# Nanobody swaps against a BolA/IbaG family protein

The binder covers a strand of the target, the neighbouring start of its first helix, and a glycine-rich stretch bearing a tryptophan. The target is a BolA/IbaG family iron-sulfur metabolism protein from Pseudomonadota. All structures and binding outcomes here are computed, and none is measured.

Target sequence: MIADEMQERLRELQPSRLEIIDESEGHRGHGGWREGGETHFRIVIASPQFAGLGRVAQHRLVHRTLGDIVPRIHALALELAES

Starting nanobody: QVQLQESGGGLVEAGGSLRLSCLGSGLTLKYYDGGWFRQAPGKEREFVASISDTGVILNYADSVKGRFTISRDNAKNTVYLQMSSLKPEDTAVYYCAGRRRGLPPVWGQGTQVTVSS

Here is the predicted structure of the unmutated complex.
Amino acid sequence: MIADEMQERLRELQPSRLEIIDESEGHRGHGGWREGGETHFRIVIASPQFAGLGRVAQHRLVHRTLGDIVPRIHALALELAES
Amino acid sequence: QVQLQESGGGLVEAGGSLRLSCLGSGLTLKYYDGGWFRQAPGKEREFVASISDTGVILNYADSVKGRFTISRDNAKNTVYLQMSSLKPEDTAVYYCAGRRRGLPPVWGQGTQVTVSS
């Protein structure tokens, strides 16, 4: 799953807060659970590696950390949270 | 034997808020993805929200996005559903569920939520 890949890569930022929300149109999966379409994500993240960086630099750090995942999805919204 | 126990349901006016709790009374929830489902009279049970065992990956039904928040506190062995801006259409029995990879889901007994107009 793309969300699992995102979580694994973002561990490198040692986040104090990390939430990955699949906001895609979903469909029913195993046991009636919704499985998202993995095209639209919202990520809430706070990291000690944001210290000393302005908001643009923090955004770029997250994008660089996600790397080649970003072109594999349609939309990514980042919420750069306070630690 | 009861493994998941929901609480926090009740009667609330439209626009109000409730917080549901799901206690892992017979299992250790930190090993499970947590989920909330609901069933209104005459309708099939529908997915509401889920949270991965790590608490990192979240999913919401379109009908509740922006109004409901799922969370977990593994130290308290509990999964929560914070419901805000409640509507009469949210009236249902709410069920907690736990899912572990490779196993059937475990279900709670349900708690009634009634939203009056």
């Amino acid at each position: 799953m793309i969300a699992d890949e995102m979580q694994e890569r973002l561990r490198e930022l040692q986040p104090s807060r990390l939430e990955i929300i699949d906001e895609s149109e979903g469909h029913r999966g195993h046991g009636g659970w919704r499985e998202g379409g993995e095209t639209h994500f919202r990520i809430v993240i706070a990291s000690p590696q944001f210290a000393g960086l302005g908001r643009v630099a923090q955004h770029r750090l997250v994008h660089r950390t996600l790397g080649d995942i970003v072109p594999r999805i349609h939309a990514l919204a980042l919420e750069l949270a306070e630690s | 034997q009861v493994q998941l126990q929901e609480s926090g349901g009740g009667l609330v006016e439209a626009g109000g808020s409730l917080r549901l709790s799901c206690l892992g009374s017979g299992l250790t929830l930190k090993y499970y993805d947590g989920g909330w489902f609901r069933q209104a009279p005459g309708k099939e049970r529908e997915f509401v929200a889920s949270i991965s065992d790590t608490g990192v990956i979240l999913n919401y039904a379109d009908s509740v996005k922006g109004r409901f928040t799922i969370s977990r506190d593994n130290a308290k062995n509990t999964v929560y559903l914070q419901m805000s801006s409640l509507k009469p259409e949210d009236t249902a029995v709410y069920y907690c569920a736990g899912r572990r990879r490779g196993l059937p889901p475990v279900w709670g007994q349900g708690t009634q939520v009634t939203v009056s107009s």

Numbering runs sequentially along each chain and follows no antibody scheme. At the start, the binder's CDR2 pairs with the target strand at Ile20 and Asp22, while CDR1, CDR3 and framework side chains gather around target Trp33. Each variant is built on the current lead, the best design so far, and compared with it.

## Asp33 to Leu, Arg99 to Tyr

Introduce these swaps and what you get is a large decline in predicted binding. Binder Asp33 in CDR1 and Arg99 in CDR3 both rest against target Trp33. With both charges removed, the variant finds no reliable placement, so neither swap can be singled out.

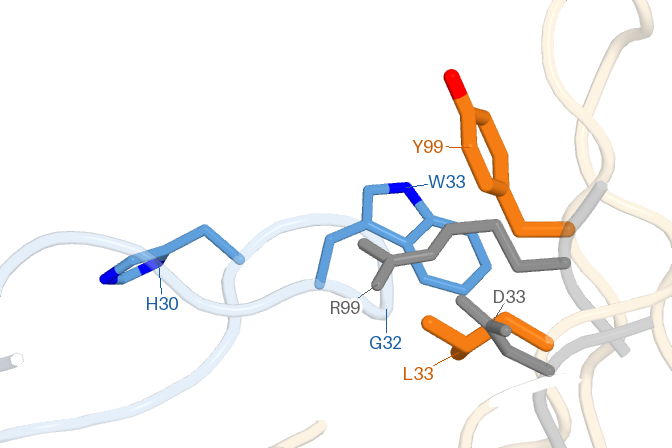
Arg99 to Tyr and Asp33 to Leu near target His30, Gly32 and Trp33, with old side chains in gray, new ones in orange and target residues in blue. Throughout, dashed lines are the polar contacts of just the one model drawn; the discussion ignores those that don't recur across predictions.

## Gly34 to Leu, Ile57 to His

If this pair is engineered into the binder, the target is predicted to find it a far looser partner. Binder Gly34 in CDR1 only grazes target Trp33, while Ile57 in CDR2 leans on Ala3 and Asp4 of the target helix. The new pose is uncertain. Added bulk at 34 or a polar ring at 57 could be responsible.

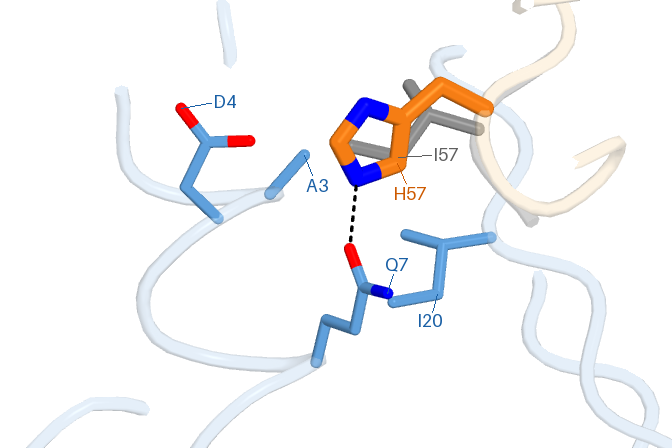
Ile57 to His beside target Ala3, Asp4, Gln7 and Ile20.

## Val56 to Arg, Arg99 to Trp

Against the current lead, these swaps leave predicted binding at a large disadvantage. Binder Val56 in CDR2 nestles among target Gln7, Leu18 and Ile20, and its backbone bonds to Ile20. The variant puts a charge on that largely nonpolar patch and a bulky ring at 99, by target Trp33. Either might explain why no clear pose emerges.

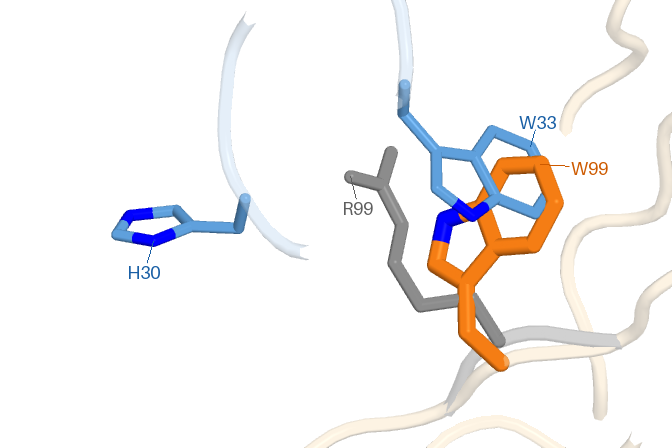
Arg99 to Trp near target His30 and Trp33, with the variant overlaid on the earlier design's pose.

## Asn59 to Lys

Introduce Lys59 and the modelled binding improves. Binder Asn59 in CDR2 only brushes target Asp22, Arg34 and Gly36. Lysine makes a hydrogen bond to the backbone of target Arg34, probably thanks to its longer reach. This variant becomes the current lead.

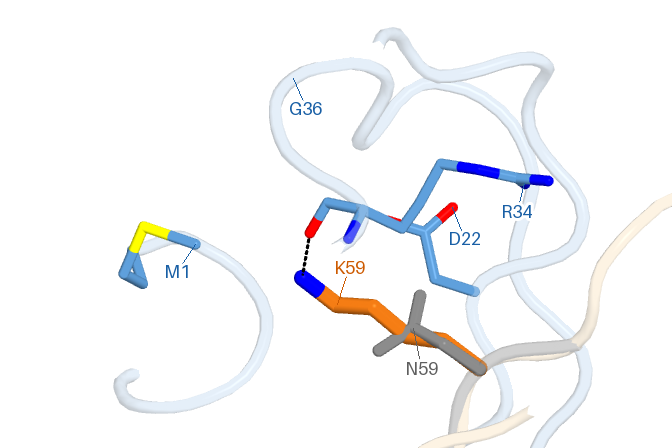
Asn59 to Lys among target Met1, Asp22, Arg34 and Gly36.

## Asp33 to Tyr, Thr54 to Val

With these swaps built in, the target is expected to find the binder a looser partner. Binder Tyr33 keeps the contact with target Trp33, adds one with Met1 and hydrogen-bonds to Asp4. In CDR2, however, Val54 lacks threonine's hydroxyl and loses the hydrogen bond to target Gln7.

The pose also moves. Binder Lys59 trades its bond to target Arg34 for a salt bridge with Asp22 and a backbone contact at Ser24, and binder Phe47 leaves target Trp33 and Arg34. The gains apparently fail to cover the losses.

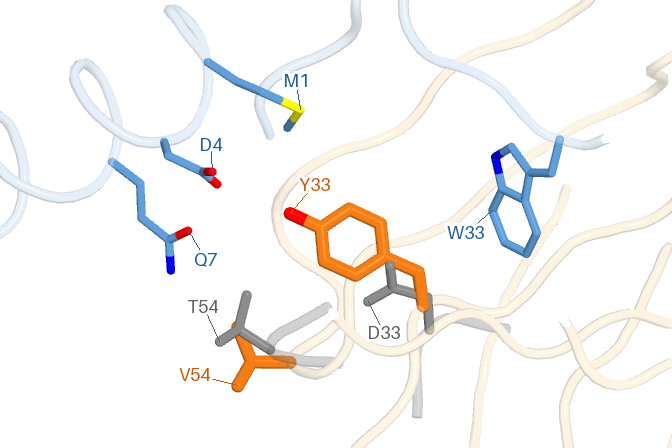
Asp33 to Tyr and Thr54 to Val with target Met1, Asp4, Gln7 and Trp33.

## Leu58 to Asp, Gly98 to Ser

Between this pair and the current lead, predicted binding strongly favors the lead. Binder Leu58 in CDR2 lies over target Glu19 and Ile21, with backbone bonds to Ile20 and Asp22. Gly98 in CDR3 hardly reaches target Trp33. No dependable pose remains. Aspartate plausibly suits neither the acidic Glu19 nor the greasy Ile21, though Ser98 may contribute.

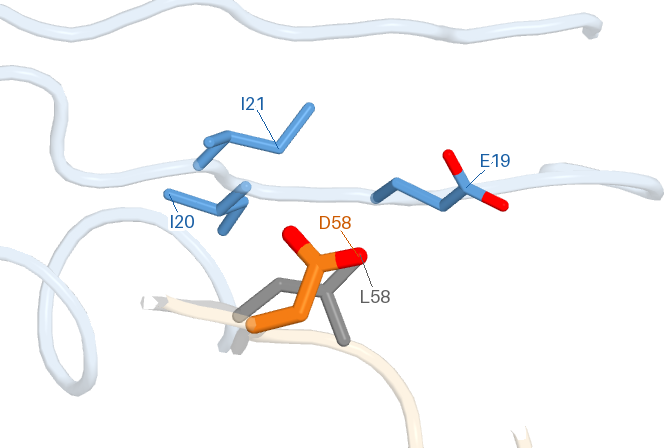
Leu58 to Asp by target Glu19, Ile20 and Ile21, with the variant overlaid on the earlier design's pose.

## Leu58 to Tyr

Introduce Tyr58 alone and the result is a steep fall in predicted binding. Leucine's fit over target Glu19 and Ile21 gives way to an uncertain pose. The hydroxyl-tipped ring may be hard to accommodate in this design, but there are no trustworthy new contacts to confirm that.

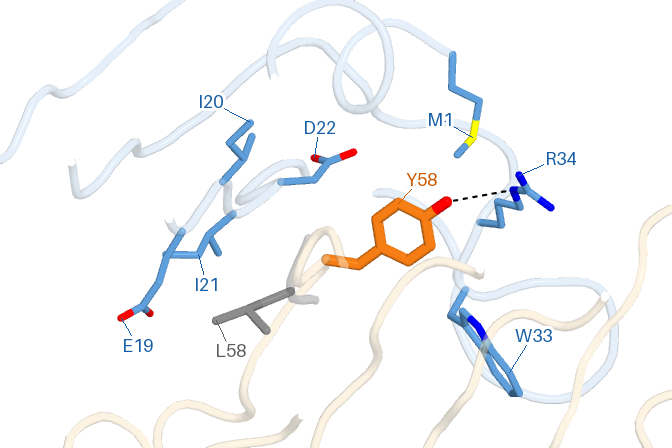
Leu58 to Tyr with target Met1, Glu19, Ile20, Ile21, Asp22, Trp33 and Arg34.

## Gly35 to Arg, Ile57 to Thr

If the binder carries these swaps, the target is predicted to hold it far more loosely. Binder Gly35 in CDR1 sits at the fringe of target Trp33, where arginine may lack room. Threonine at 57 offers less nonpolar surface to target Ala3 and Asp4. The variant has no convincing pose, and the effects cannot be separated.

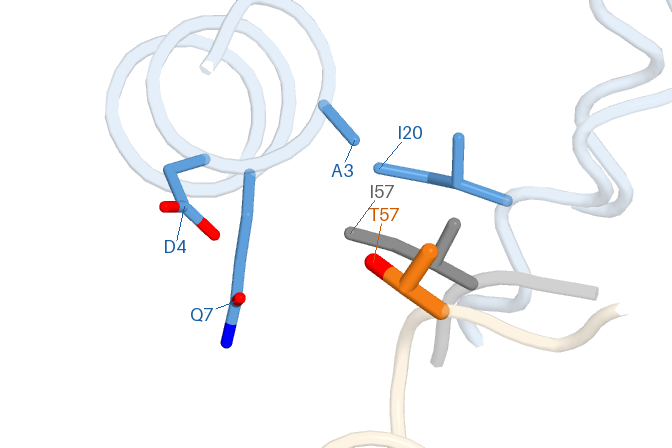
Ile57 to Thr beside target Ala3, Asp4, Gln7 and Ile20.

## Gly34 to Arg, Ser50 to Arg

This pair versus the current lead is roughly a tie in predicted binding. The binder's new Arg34, like the glycine, scarcely meets target Trp33. In CDR2, Arg50 exchanges serine's contact with Trp33 for a hydrogen bond to the target's Gly32 backbone.

Binder Phe47 moves from target Trp33 and Arg34 to Gly32, which binder Phe37 leaves. Binder Thr54 and Lys59 gain packing on target Gln7 and Asp22, respectively. These trades seem to cancel, and the lead is unchanged.

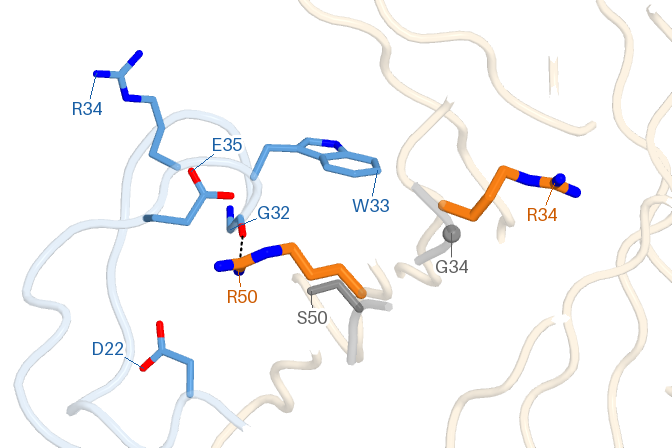
Ser50 to Arg and Gly34 to Arg near target Asp22, Gly32, Trp33, Arg34 and Glu35.

## Val56 to Phe

Introduce Phe56 and computed binding declines. The ring keeps valine's contacts with target Gln7 and Leu18, and the backbone bond to Ile20 survives. Packing against Ile20 is lost, however, which may account for the decline.

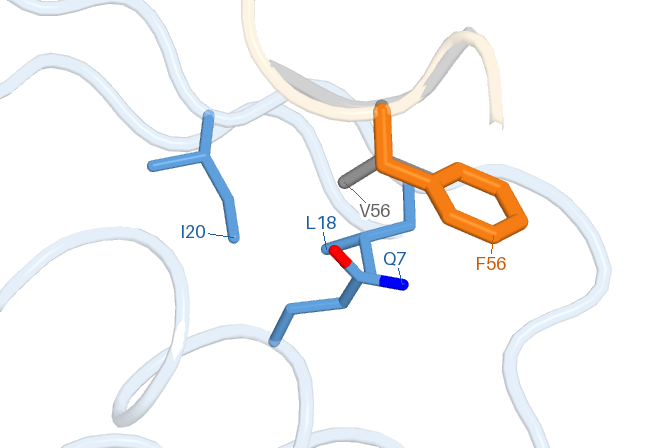
Val56 to Phe beside target Gln7, Leu18 and Ile20.

## Val56 to Phe, Leu58 to Phe

If both rings are engineered in, the target is predicted to find the binder a tighter partner. Binder Phe56 makes the same contacts as it does alone, and Phe58 takes over leucine's place on target Glu19 and Ile21 with the backbone pairing intact.

Binder Ile57 now packs against target Ile20, and binder Thr54 against Gln7. Adding Phe58 thus turns an unfavorable swap into a favorable pair, perhaps by seating CDR2 so that Ile57 covers what Phe56 leaves bare. Both swaps enter the current lead.

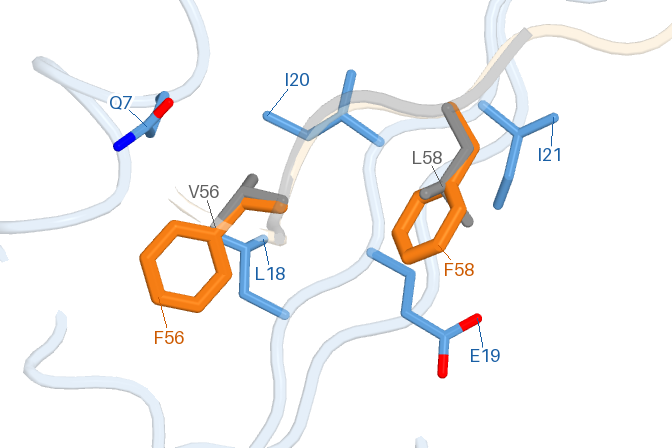
Leu58 to Phe and Val56 to Phe along target Gln7, Leu18, Glu19, Ile20 and Ile21.

## Gly98 to Val, Pro105 to Asp

Set against the current lead, this CDR3 pair has the advantage in predicted binding. Binder Val98, like glycine, only skims target Trp33. Asp105 gives up proline's contact with target Gly31 and hydrogen-bonds to Trp33, whose indole NH is a natural partner for a carboxylate. That bond is a plausible cause, though valine could help by shaping the loop. Both swaps are carried forward.

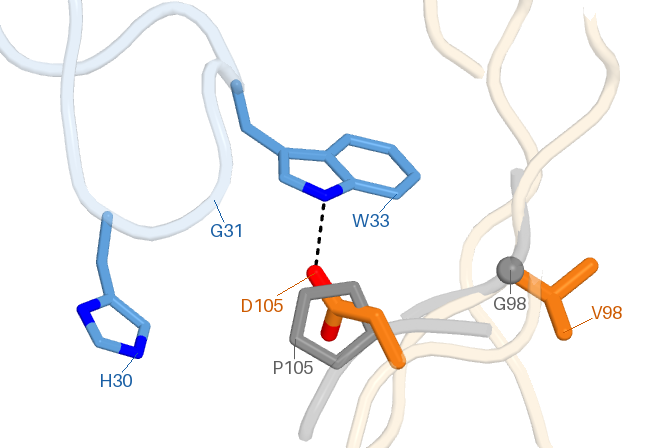
Pro105 to Asp and Gly98 to Val near target His30, Gly31 and Trp33.

## Val98 to Met, Arg99 to Phe

Introduce these swaps and predicted binding drops sharply. In the current lead, binder Arg99 lies against target Trp33 and forms a salt bridge with Glu35. Phe99 keeps only the packing, and Met98 makes no lasting contact with the target.

The binder shifts, parting its Phe37 from target Gly32, its Glu44 from target Arg28 and its Phe47 from target Arg34. Losing the charge at 99 may start this, but Met98 is not ruled out.

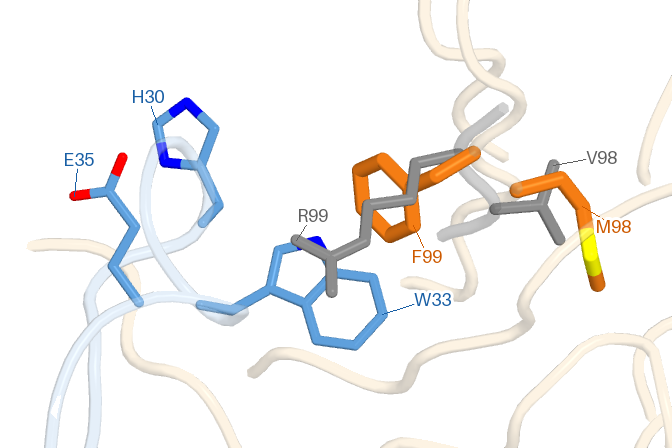
Arg99 to Phe and Val98 to Met near target His30, Trp33 and Glu35.

## Phe58 to Gly, Asp105 to Leu

With this pair in place, the target is expected to find the binder a much looser partner. Glycine removes the ring covering target Glu19 and Ile21, and leucine cannot accept the hydrogen bond from target Trp33. Weakening both regions at once probably explains the lack of a settled pose.

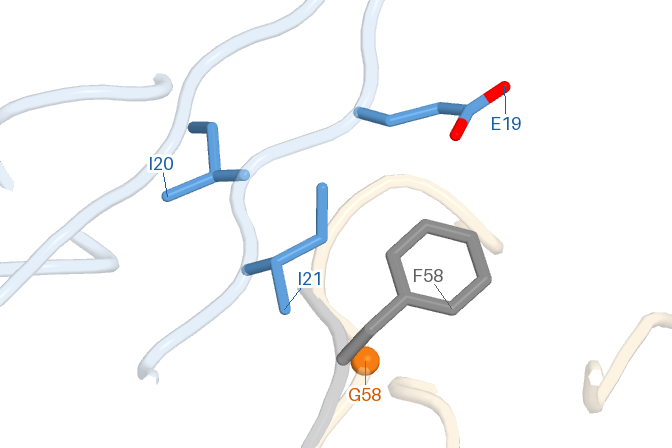
Phe58 to Gly by target Glu19, Ile20 and Ile21, with the variant overlaid on the earlier design's pose.

## Ile57 to Asn

Asn57 versus the current lead gives the lead a wide advantage in predicted binding. Binder Ile57 packs against target Ala3, Asp4 and Ile20. Asparagine keeps Ala3 and hydrogen-bonds to Asp4, but loses Ile20. Nonpolar coverage between the target's helix and strand appears to be worth much more than the new bond.

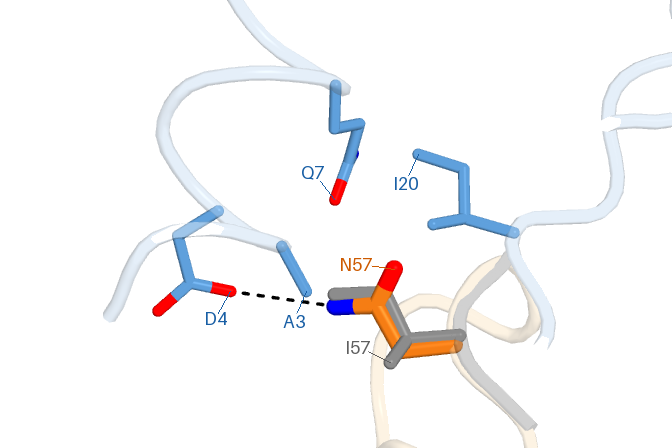
Ile57 to Asn beside target Ala3, Asp4, Gln7 and Ile20.

## Phe58 to Leu

Restore Leu58 and what you get is a decline in modelled binding. The backbone bonds and the contact with target Glu19 persist, but position 58 no longer packs on target Ile21, and binder Ile57 loses target Ile20. This supports the idea that, alongside Phe56, the ring at 58 also helps seat its neighbour.

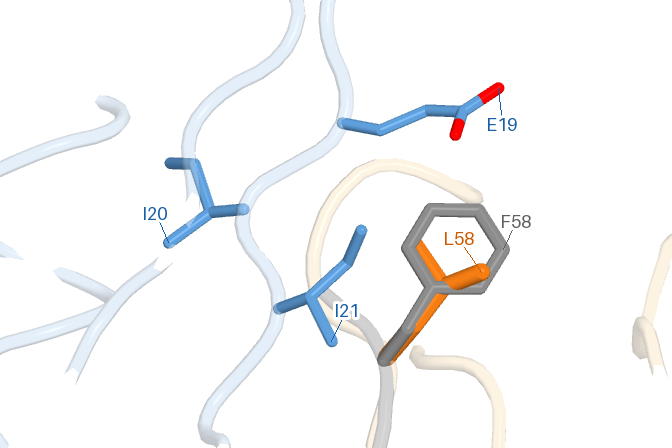
Phe58 to Leu over target Glu19, Ile20 and Ile21.

## Phe58 to Tyr, Ala97 to Asp

If these swaps are engineered in, the target is predicted to find the binder a far looser partner. Binder Tyr58 retains phenylalanine's contacts along the target strand. In CDR3, Asp97 presses on target Trp33, which alanine only grazes.

The pose shifts, and binder Lys59 gains a salt bridge to target Asp22. Meanwhile binder Phe37, Glu44 and Phe47 lose target Gly32, Arg28 and Arg34, respectively. A charge crowded against the tryptophan may be the cause, but Tyr58 also fares poorly alone in an earlier lead.

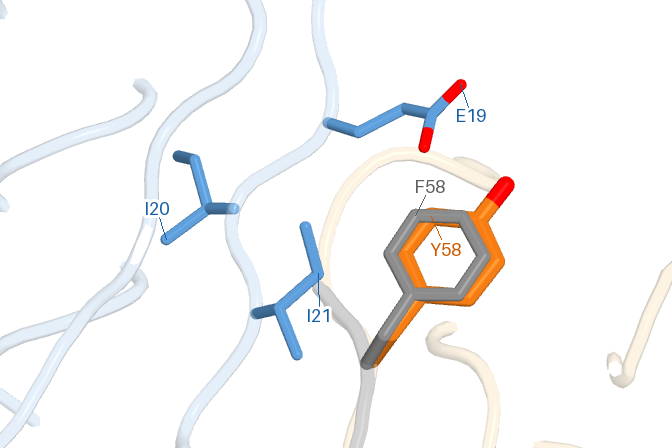
Phe58 to Tyr over target Glu19, Ile20 and Ile21.

## The final design

The best design overall carries Asn59 to Lys, Val56 to Phe, Leu58 to Phe, Gly98 to Val and Pro105 to Asp. Its predicted binding is far better than that of the start, and its interface is modelled with confidence.

Final sequence: QVQLQESGGGLVEAGGSLRLSCLGSGLTLKYYDGGWFRQAPGKEREFVASISDTGFIFKYADSVKGRFTISRDNAKNTVYLQMSSLKPEDTAVYYCAVRRRGLPDVWGQGTQVTVSS

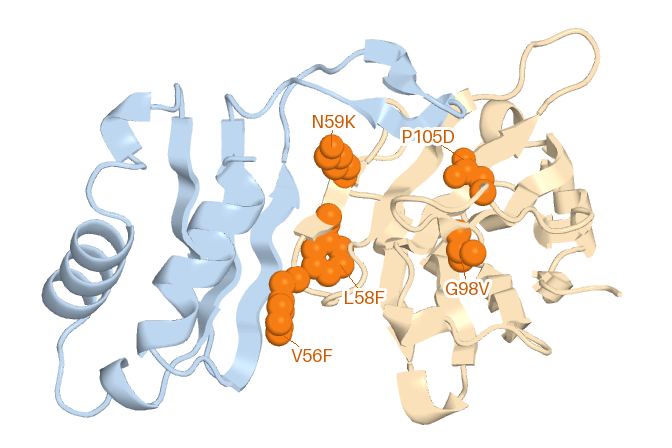
The whole final complex, with the target in pale blue, the binder in pale orange and the side chains that differ from the start as orange spheres.

## What this target wants from a binder

Along the target strand, the predictions favor CDR2 backbone pairing with Ile20 and Asp22, backed by nonpolar side chains. Binder Ile57 spans target Ala3, Asp4 and Ile20, while Phe58 covers Glu19 and Ile21. Phe56 is favored only in company with Phe58. On either side, binder Thr54 hydrogen-bonds to target Gln7, and Lys59 reaches the backbone of target Arg34.

Around target Trp33, the favored design combines packing from binder Asp33, Phe37, Phe47 and Ser50 with a hydrogen bond from Asp105, introduced together with Val98. Binder Arg99 and Glu44 supply charges complementary to target Glu35 and Arg28.

The predictions argue against polar residues at binder position 57 and against tyrosine, aspartate or glycine at 58. Aromatic replacements for Arg99 also fare poorly, although several of these swaps appear only in pairs. New contacts seem to be of little value when they come with a shifted pose that pulls the binder's framework off the target's tryptophan-bearing stretch.